# Mutating a minibinder against a LysR family regulator

The target is a DNA-binding transcriptional regulator of the LysR family, from Actinomycetes.

Target sequence: MGKSGMAISLDLFRTFLAVHRTGSVTAAAHTLGLSQPAVSAQVRALETALERRLFDRLPRGVAPTPAADELARRLAAPLDALEEAVGAGPGPEAWCTWAVPPSCSPPASCARSSRCSPGA

Starting binder: SRRTITLDISFERDGKRYFQRKTLIVEDGEPRFRRDPLRVEGPGDGSVDEERIARLVRLILLTILEWLEENN

This is the structural model for those sequences.
């Protein structure tokens, strides 16, 4: 019998959310600053680790499963907050909450945090 | 039976690298966290809110566990 544990990089969940938000591996790759094969590999790695299918392939992108919709709904806020916390210096953290497609941005506040990378 | 879920996070701030590995242990349906402090290459200077990061990582792990149980 094998081990019954899993180790998952947080970056896989960030990639998952980008794909879910855009509906497209190509668009998510552009947002994350990664190649399409890297994004596809990261999504597959997450599905393998969770033992759950999250996306179905379509000719024009991907369709999330209902399980993926629920995961995205639950994880978006805490992952955004974590990204804000890791990207903040001393001071206001509002800027990192603006670096999200597809409706990235009213201007200004996000421009101050070059370390709050959407591609991490 | 005993299962674990481990979440790895790493990031860089002000030229320092930070690592956290947090493990949720589920044994006979009882979840608990292993104590794993945030790790820093070199001496920490206190500029990172380690407690907030730890709380968020724990929240994410519990969220994943609950999701797994509901989507079984």
């Amino acid at each position: 019998m094998g081990k019954s544990g899993m180790a998952i990089s947080l970056d896989l969940f960030r990639t998952f959310l980008a794909v879910h938000r855009t509906g497209s591996v190509t668009a998510a790759a552009h947002t994350l600053g990664l190649s399409q094969p890297a994004v596809s590999a990261q999504v597959r790695a997450l599905e393998t680790a969770l033992e759950r299918r999250l996306f179905d392939r379509l000719p024009r992108g991907v369709a999330p499963t209902p399980a993926a919709d629920e995961l995205a709904r639950r994880l978006a806020a805490p992952l955004d907050a974590l990204e804000e916390a890791v990207g903040a210096g001393p001071g206001p953290e509002a800027w990192c909450t603006w670096a999200v497609p597809p409706s990235c941005s009213p201007p200004a506040s996000c421009a101050r945090s070059s370390r709050c990378s959407p591609g991490a | 039976s005993r299962r674990t879920i481990t979440l790895d996070i790493s990031f860089e701030r002000d030229g320092k690298r930070y690592f956290q590995r947090k493990t949720l242990i589920v044994e006979d349906g009882e979840p608990r966290f292993r104590r794993d402090p945030l790790r820093v290459e070199g001496p920490g200077d206190g500029s990172v809110d380690e407690e907030r990061i730890a709380r968020l990582v724990r929240l994410i792990l519990l969220t994943i566990l609950e999701w797994l149980e509901e989507n079984n």

All structures and binding outcomes here are computed predictions, not experimental measurements.

## Arg2→Ala and Ile60→Lys

The binder's Arg2 only grazes target Ser4, while its helical Ile60 packs against target Pro78 and Leu79. Predicted binding is sharply reduced, so the starting design stays. The mutant cannot be placed reliably on the target. Forcing a charge into a nonpolar patch is the likely problem, though Lys60 is not tested alone.

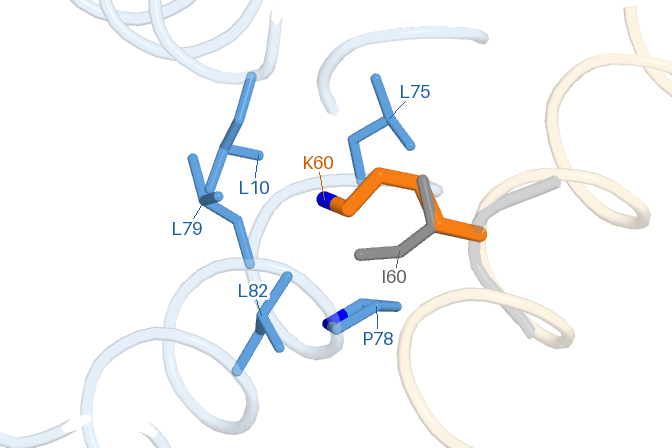
Ile60→Lys near target Pro78 and Leu79, with the old side chain gray, the new one orange and target residues blue. Throughout, dashed lines are the polar contacts of just the one model drawn; the text counts only contacts that most of the models share.

## Leu7→Asn and Arg13→Ala

On the binder's first strand, Leu7 contacts target Ile8, Leu10 and Phe13, and Arg13 brushes target Ala85 and Val86. This mutant is expected to be a weaker binder and is dropped. Ala13 rests on Val86, but Asn7 finds no stable partner, the binder shifts, and its Thr4 loses its backbone hydrogen bonds. Polar asparagine probably cannot anchor the strand as leucine does.

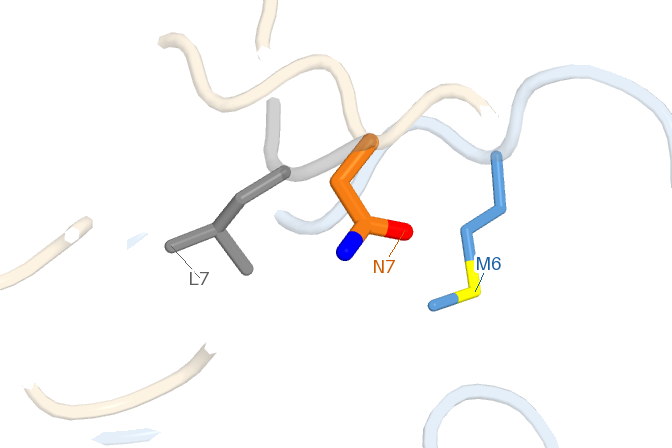
Leu7→Asn near target Met6, with the old binder overlaid on the new pose.

## Ile60→Val and Asn72→Tyr

Binder Ile60 spans target Pro78 and Leu79, and the terminal Asn72 hardly reaches target Arg52. The pair is predicted to weaken binding and is not kept. Val60 holds only Pro78, Tyr72 adds no firm contact, and binder Leu68 leaves target Leu50. Valine, one carbon smaller, may underfill the site.

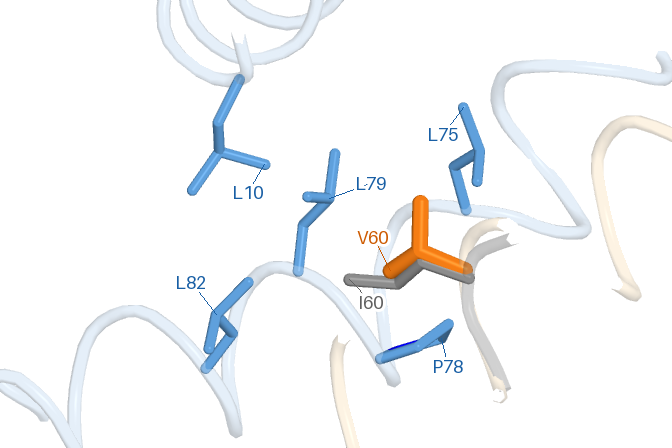
Ile60→Val beside target Pro78 and Leu79.

## Asp14→Gly and Asn71→Ser

Both sit in binder loops: Asp14 has no lasting target contact, while Asn71 hydrogen-bonds to target Arg52 and packs on target Ala67. Predicted binding is essentially unchanged, and the starting design stands. Ser71 gives up Ala67 but still hydrogen-bonds to Arg52, which may be enough here.

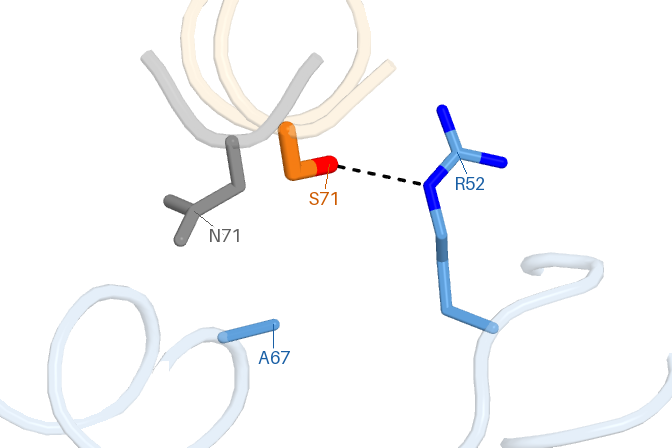
Asn71→Ser with target Arg52 and Ala67.

## Ile64→Lys and Asn71→Asp

The binder's Ile64 lies against target Phe13, and its Asn71 meets target Arg52 and Ala67. The result is a predicted loss, and both are discarded. Lys64 bonds to the backbone of target Leu50 and forms a salt bridge with target Glu51, while Asp71 forms one with Arg52. But the binder moves and its first strand slips out of register. The new charge pairs apparently cannot make up for that and the lost Phe13 packing.

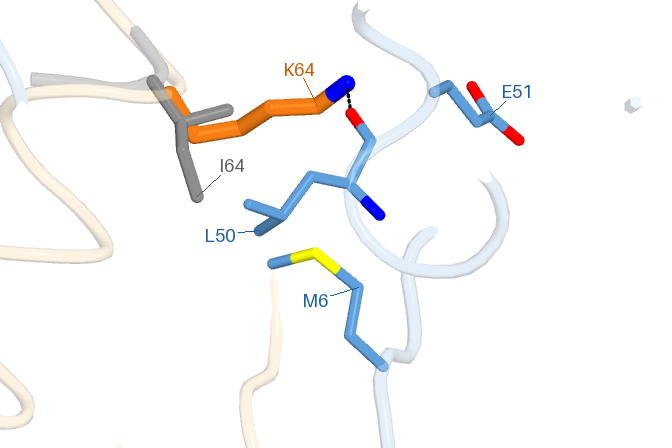
Ile64→Lys near target Met6, Leu50 and Glu51, with the old binder overlaid on the new pose.

## Ile60→Ser and Leu68→Glu

In the binder's helix, Ile60 covers target Pro78 and Leu79, while Leu68 packs on target Leu50 and makes a backbone hydrogen bond to target Arg52. Predicted binding is reduced, so neither is kept. Both replacements merely skim the target, suggesting that polar groups fill these hydrophobic positions poorly.

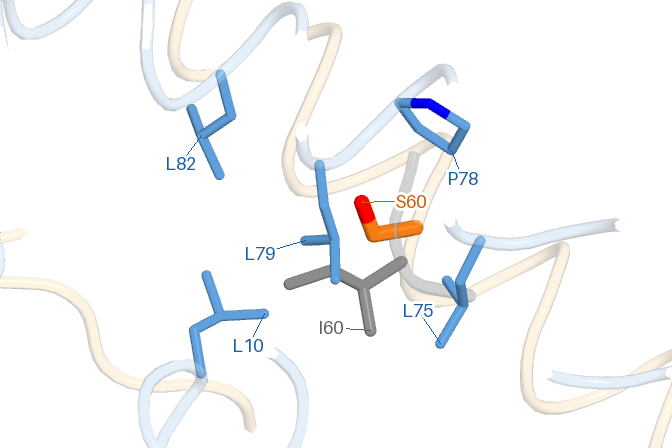
Ile60→Ser facing target Leu75, Pro78 and Leu79.

## Thr4→Tyr and Trp67→Val

Binder Thr4 pairs its backbone with target Ser4 and Met6. Binder Trp67 nestles among target Leu50, Arg52, Leu54, Ala67, Glu70 and Leu71, and hydrogen-bonds to the Ala67 backbone. A weaker binder is expected, and the mutant is set aside. Tyr4 trades strand pairing for contact with target Gly5, and Val67 reaches only target Glu70, Leu71 and Arg74. Valine seems too small for this pocket, though either mutation could contribute.

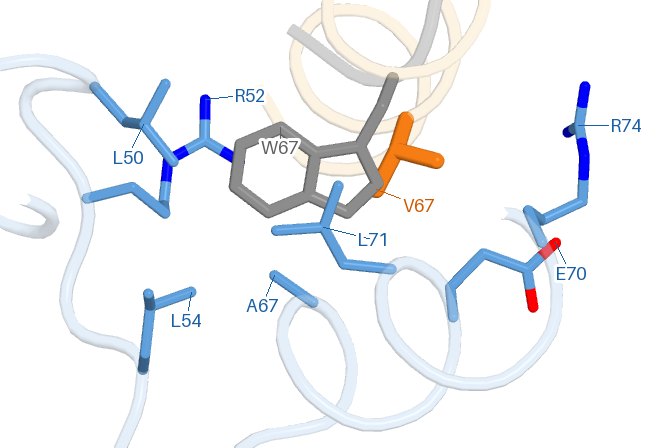
Trp67→Val among target Leu50, Arg52, Leu54, Ala67, Glu70, Leu71 and Arg74.

## Asp45→Ser and Leu56→Ile

The binder's loop residue Asp45 makes no steady target contact, and its helical Leu56 packs on target Ala81 and Leu82. Predicted binding is improved, making this the best design so far. Ser45 stays off the interface, while Ile56 keeps both partners and adds target Pro78. Branching nearer the backbone may fit the target's helix better, although Ser45 could help indirectly.

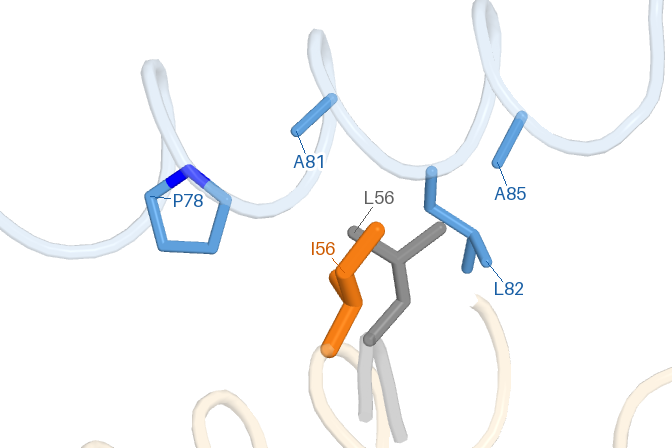
Leu56→Ile against target Pro78, Ala81 and Leu82.

## Thr6→Ser and Ser10→Arg

Binder Thr6 pairs its backbone with target Met6 and Ile8 and touches target Ala7, whereas binder Ser10 has no regular partner. The pair is predicted to strengthen binding, and both are carried forward. Ser6 preserves threonine's contacts, and Arg10 reaches target Trp98. Arginine stacks well on aromatic rings, so its longer reach is a plausible source of the gain.

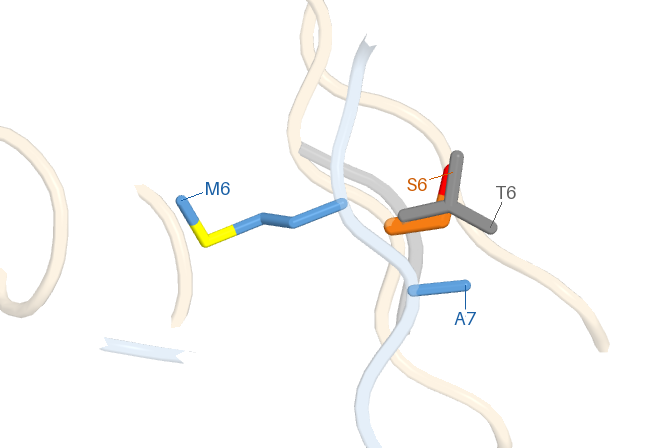
Thr6→Ser beside target Met6 and Ala7, with the old binder overlaid on the new pose.

## Arg17→Ile and Asn72→Asp

In the best design so far, Arg17 on the second strand also lies on target Trp98, and Asn72 grazes target Arg52. This mutant gives a predicted loss and is dropped. Asp72 gains a salt bridge with Arg52, but Ile17 loses touch with the target and the binder shifts. Losing Trp98 may outweigh an exposed charge pair.

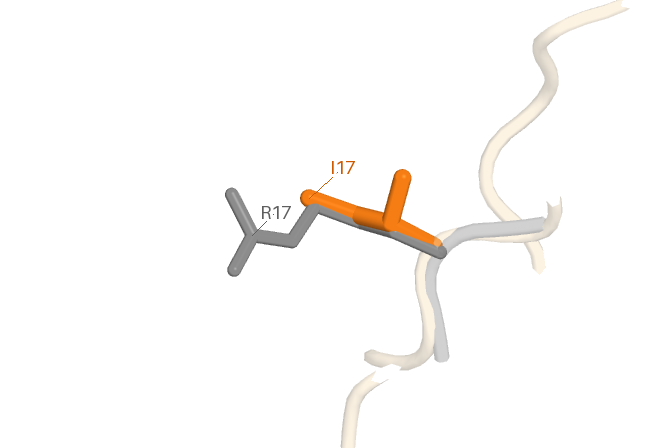
Arg17→Ile, with the old binder overlaid on the new pose and no target residue near enough to draw.

## Arg10→Asn and Ile60→His

The binder's Arg10 contacts target Trp98, and its Ile60 contacts target Pro78 and Leu79. Predicted binding is reduced, and both original residues stay. Asn10 has no steady partner, and His60 meets target Phe13 and Leu75 instead. Its flat, polar ring probably suits the site less well, but the two effects cannot be separated.

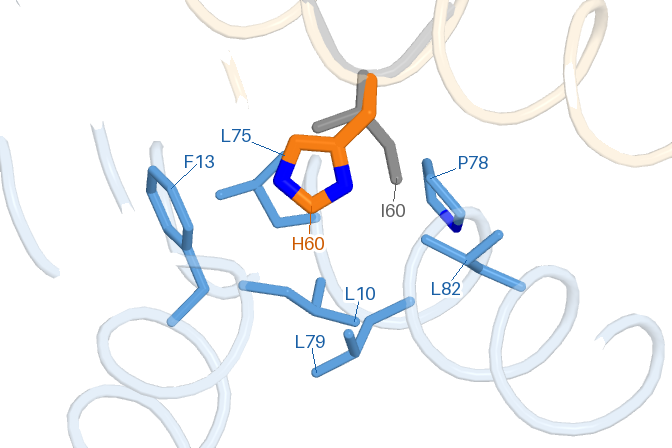
Ile60→His among target Phe13, Leu75, Pro78 and Leu79.

## Leu7→Ile and Asn72→Leu

Binder Leu7 now packs on target Leu10 and Phe13, while binder Asn72 is only just within reach of target Arg52. The mutant is expected to bind more weakly and is not adopted. Leu72 finds target Ala67, but Ile7 retains only Leu10, and binder Val57 leaves target Leu82. Shape seems to matter at position 7, since even leucine's isomer misses Phe13.

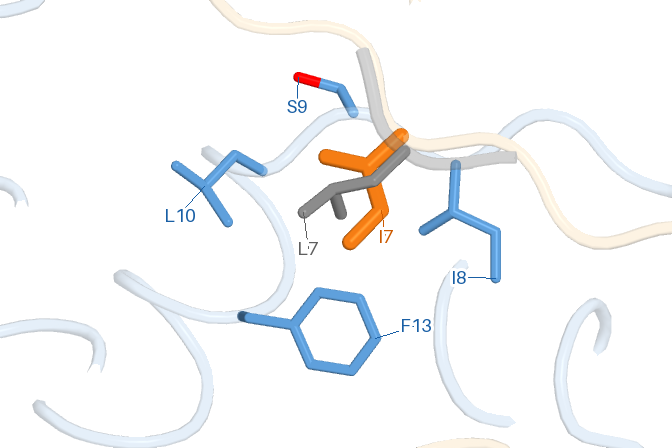
Leu7→Ile next to target Leu10 and Phe13.

## Leu7→Ala and Arg17→Lys

The binder's Leu7 bridges target Leu10 and Phe13, and its Arg17 leans on target Trp98. These mutations are predicted to weaken binding and are discarded. Ala7 keeps only Leu10, Lys17 has no stable contact, and the pose changes. Alanine is probably too short, and positive charge alone does not appear to hold Trp98.

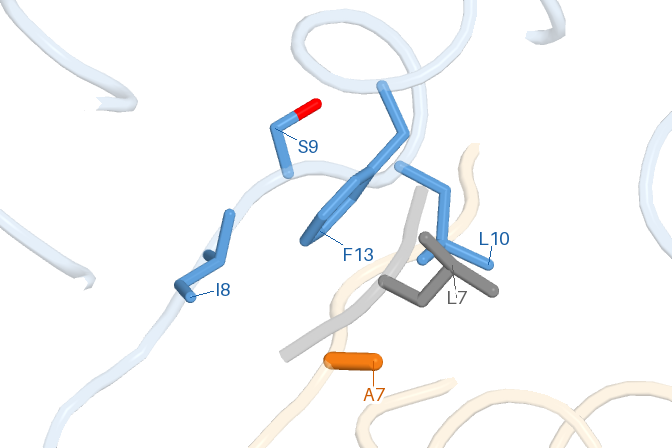
Leu7→Ala next to target Leu10 and Phe13.

## Glu12→Gly and Arg52→Asn

Binder Glu12 brushes target Ala94 and Cys96. The binder's own Arg52 forms a salt bridge with target Glu84 and packs on target Ala85. A predicted loss leaves the best design so far in place. Both new residues make only glancing contacts, and binder Leu59 leaves target Pro78. The shorter side chain at 52 may loosen the helix, and glycine may destabilize the strand.

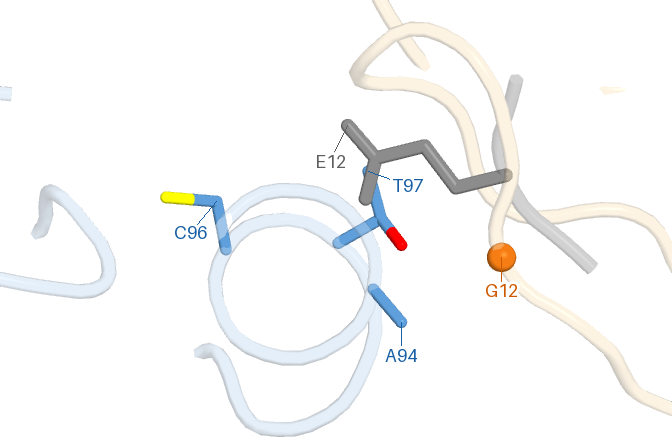
Glu12→Gly near target Ala94, Cys96 and Thr97.

## Glu41→Ile and Glu66→Asp

Glu41, on the binder's fourth strand, has no steady target contact, and its helical Glu66 scarcely meets target Arg74. Predicted binding is reduced, so the pair is dropped. Neither position gains a contact, and packing elsewhere rearranges, with losses at target Leu10, Pro78 and Ala85. The mutated residues' own contacts do not explain this result.

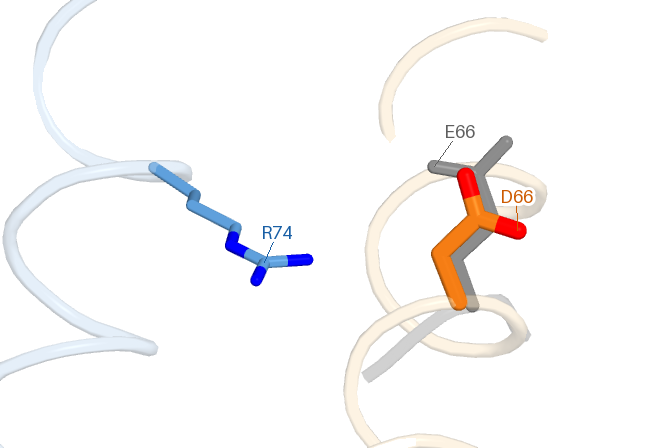
Glu66→Asp near target Arg74.

## Ile5→Val and Ile60→Val

The binder's Ile5 rests on target Met6, and its Ile60 on target Pro78 and Leu79. A much weaker binder is expected, and both isoleucines stay. Val5 still touches Met6, but Val60 holds only Leu79 and the binder shifts. Valine again covers just part of the site, and trimming strand and helix together may explain the larger loss.

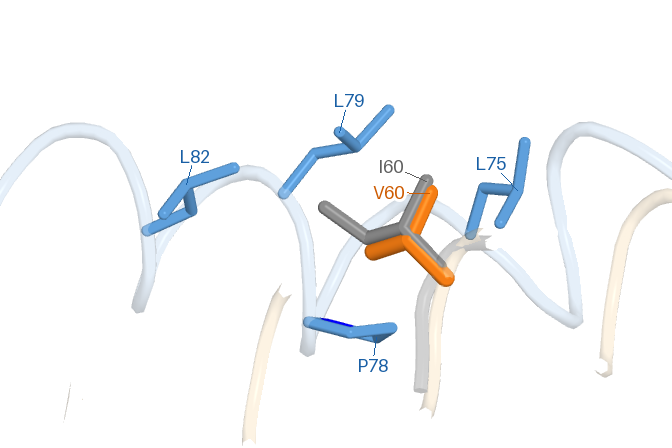
Ile60→Val beside target Pro78 and Leu79.

## Arg17→Gln and Arg21→Ala

On the binder's second strand, Arg17 packs on target Trp98 and Arg21 grazes target Ala7. The predicted loss is large, and neither mutation is kept. Both new residues lack steady target contacts. Like isoleucine and lysine, glutamine fails to hold Trp98, but the contacts alone do not account for so steep a drop.

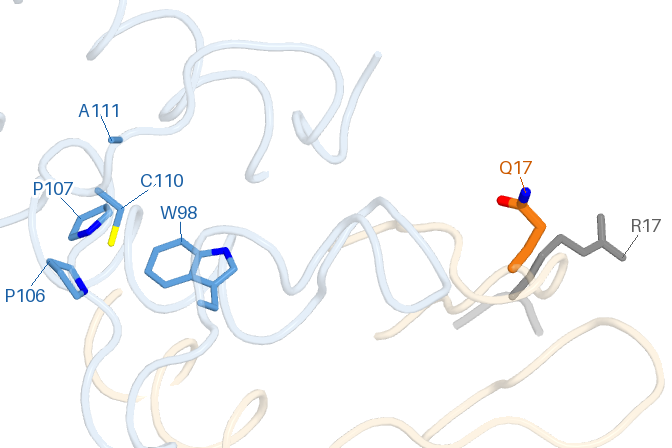
Arg17→Gln with target Trp98, Pro106, Pro107, Cys110 and Ala111.

## Phe11→Tyr and Arg13→Lys

Binder Phe11 packs on target Val86, and binder Arg13 skims target Ala85, Val86 and Gly87. The pair is predicted to weaken binding and is set aside. Tyr11 keeps Val86, but Lys13 disengages, the binder shifts, and its first strand loses packing on target Met6 and Leu10. The added hydroxyl or the lost guanidinium group may unsettle the strand.

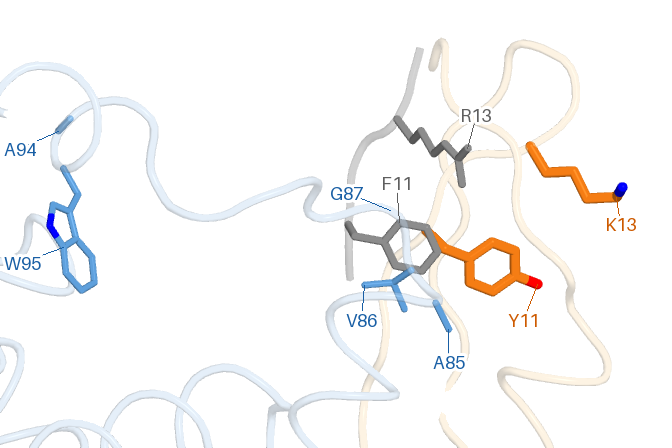
Phe11→Tyr and Arg13→Lys near target Ala85, Val86 and Gly87.

## Lys22→His and Asp49→Pro

Neither Lys22, on the binder's second strand, nor Asp49, in the loop before its helix, steadily contacts the target. Predicted binding is improved, and both are kept. His22 remains uninvolved and Pro49 just reaches target Ala85. Binder Arg13 gains a hydrogen bond to the backbone of target Val86, while binder Arg52 loses its salt bridge with target Glu84. Proline may stiffen the approach to the helix, though neither mutation is tested alone.

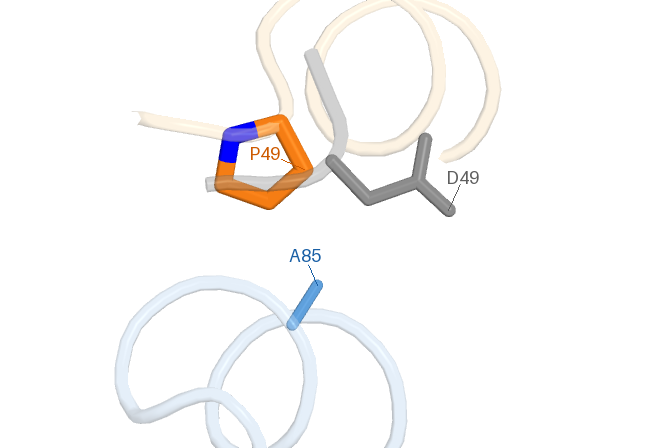
Asp49→Pro near target Ala85.

## The resulting design

The best design overall carries Thr6→Ser, Ser10→Arg, Lys22→His, Asp45→Ser, Asp49→Pro and Leu56→Ile. It is expected to be a much stronger binder than the starting design, and its interface is modelled with confidence.

Final sequence: SRRTISLDIRFERDGKRYFQRHTLIVEDGEPRFRRDPLRVEGPGSGSVPEERIARIVRLILLTILEWLEENN

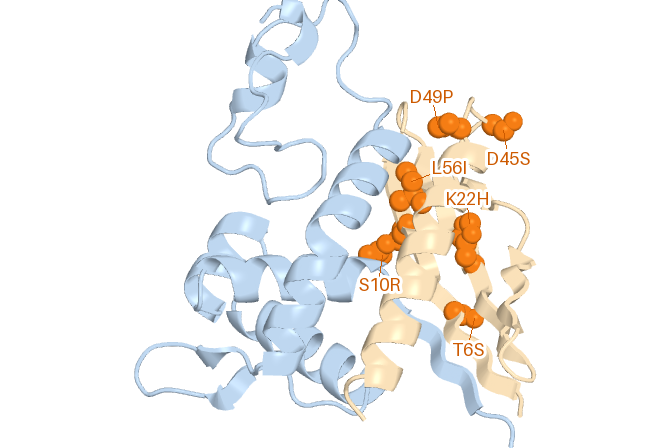
The final complex, with the target pale blue, the binder pale orange and side chains that differ from the start as orange spheres.

## What this target wants from a binder

The predictions favor a strand and a helix working together. Binder residues 4, 6 and 8 pair their backbones with the target from Ser4 to Leu10. Hydrophobic side chains support this strand: Ile5 on target Met6, Ile9 on target Leu10, Phe11 on target Val86, and Leu7 on target Leu10 and Phe13.

On the helix, the predictions favor a full nonpolar face. Binder Ile53, Ile56, Val57, Leu59 and Ile60 cover the target from Pro78 to Val86, and Ile64 meets target Phe13. The large ring of binder Trp67 fills the pocket between target Leu50 and Leu71, with binder Leu68 alongside.

Polar groups fit around the edges, where binder Glu70 pairs with target Arg74 and binder position 71 hydrogen-bonds to target Arg52. Arginine is favored at binder positions 10, 13 and 17, though its partners vary: in the final model, Arg10 pairs with target Asp11 and neither it nor Arg17 packs on Trp98.

Because mutations come in pairs, individual preferences remain inferences. The predictions nevertheless argue against replacing binder Leu7 or Ile60, shrinking Trp67, putting charges on the nonpolar face, or trading packing and strand register for extra salt bridges.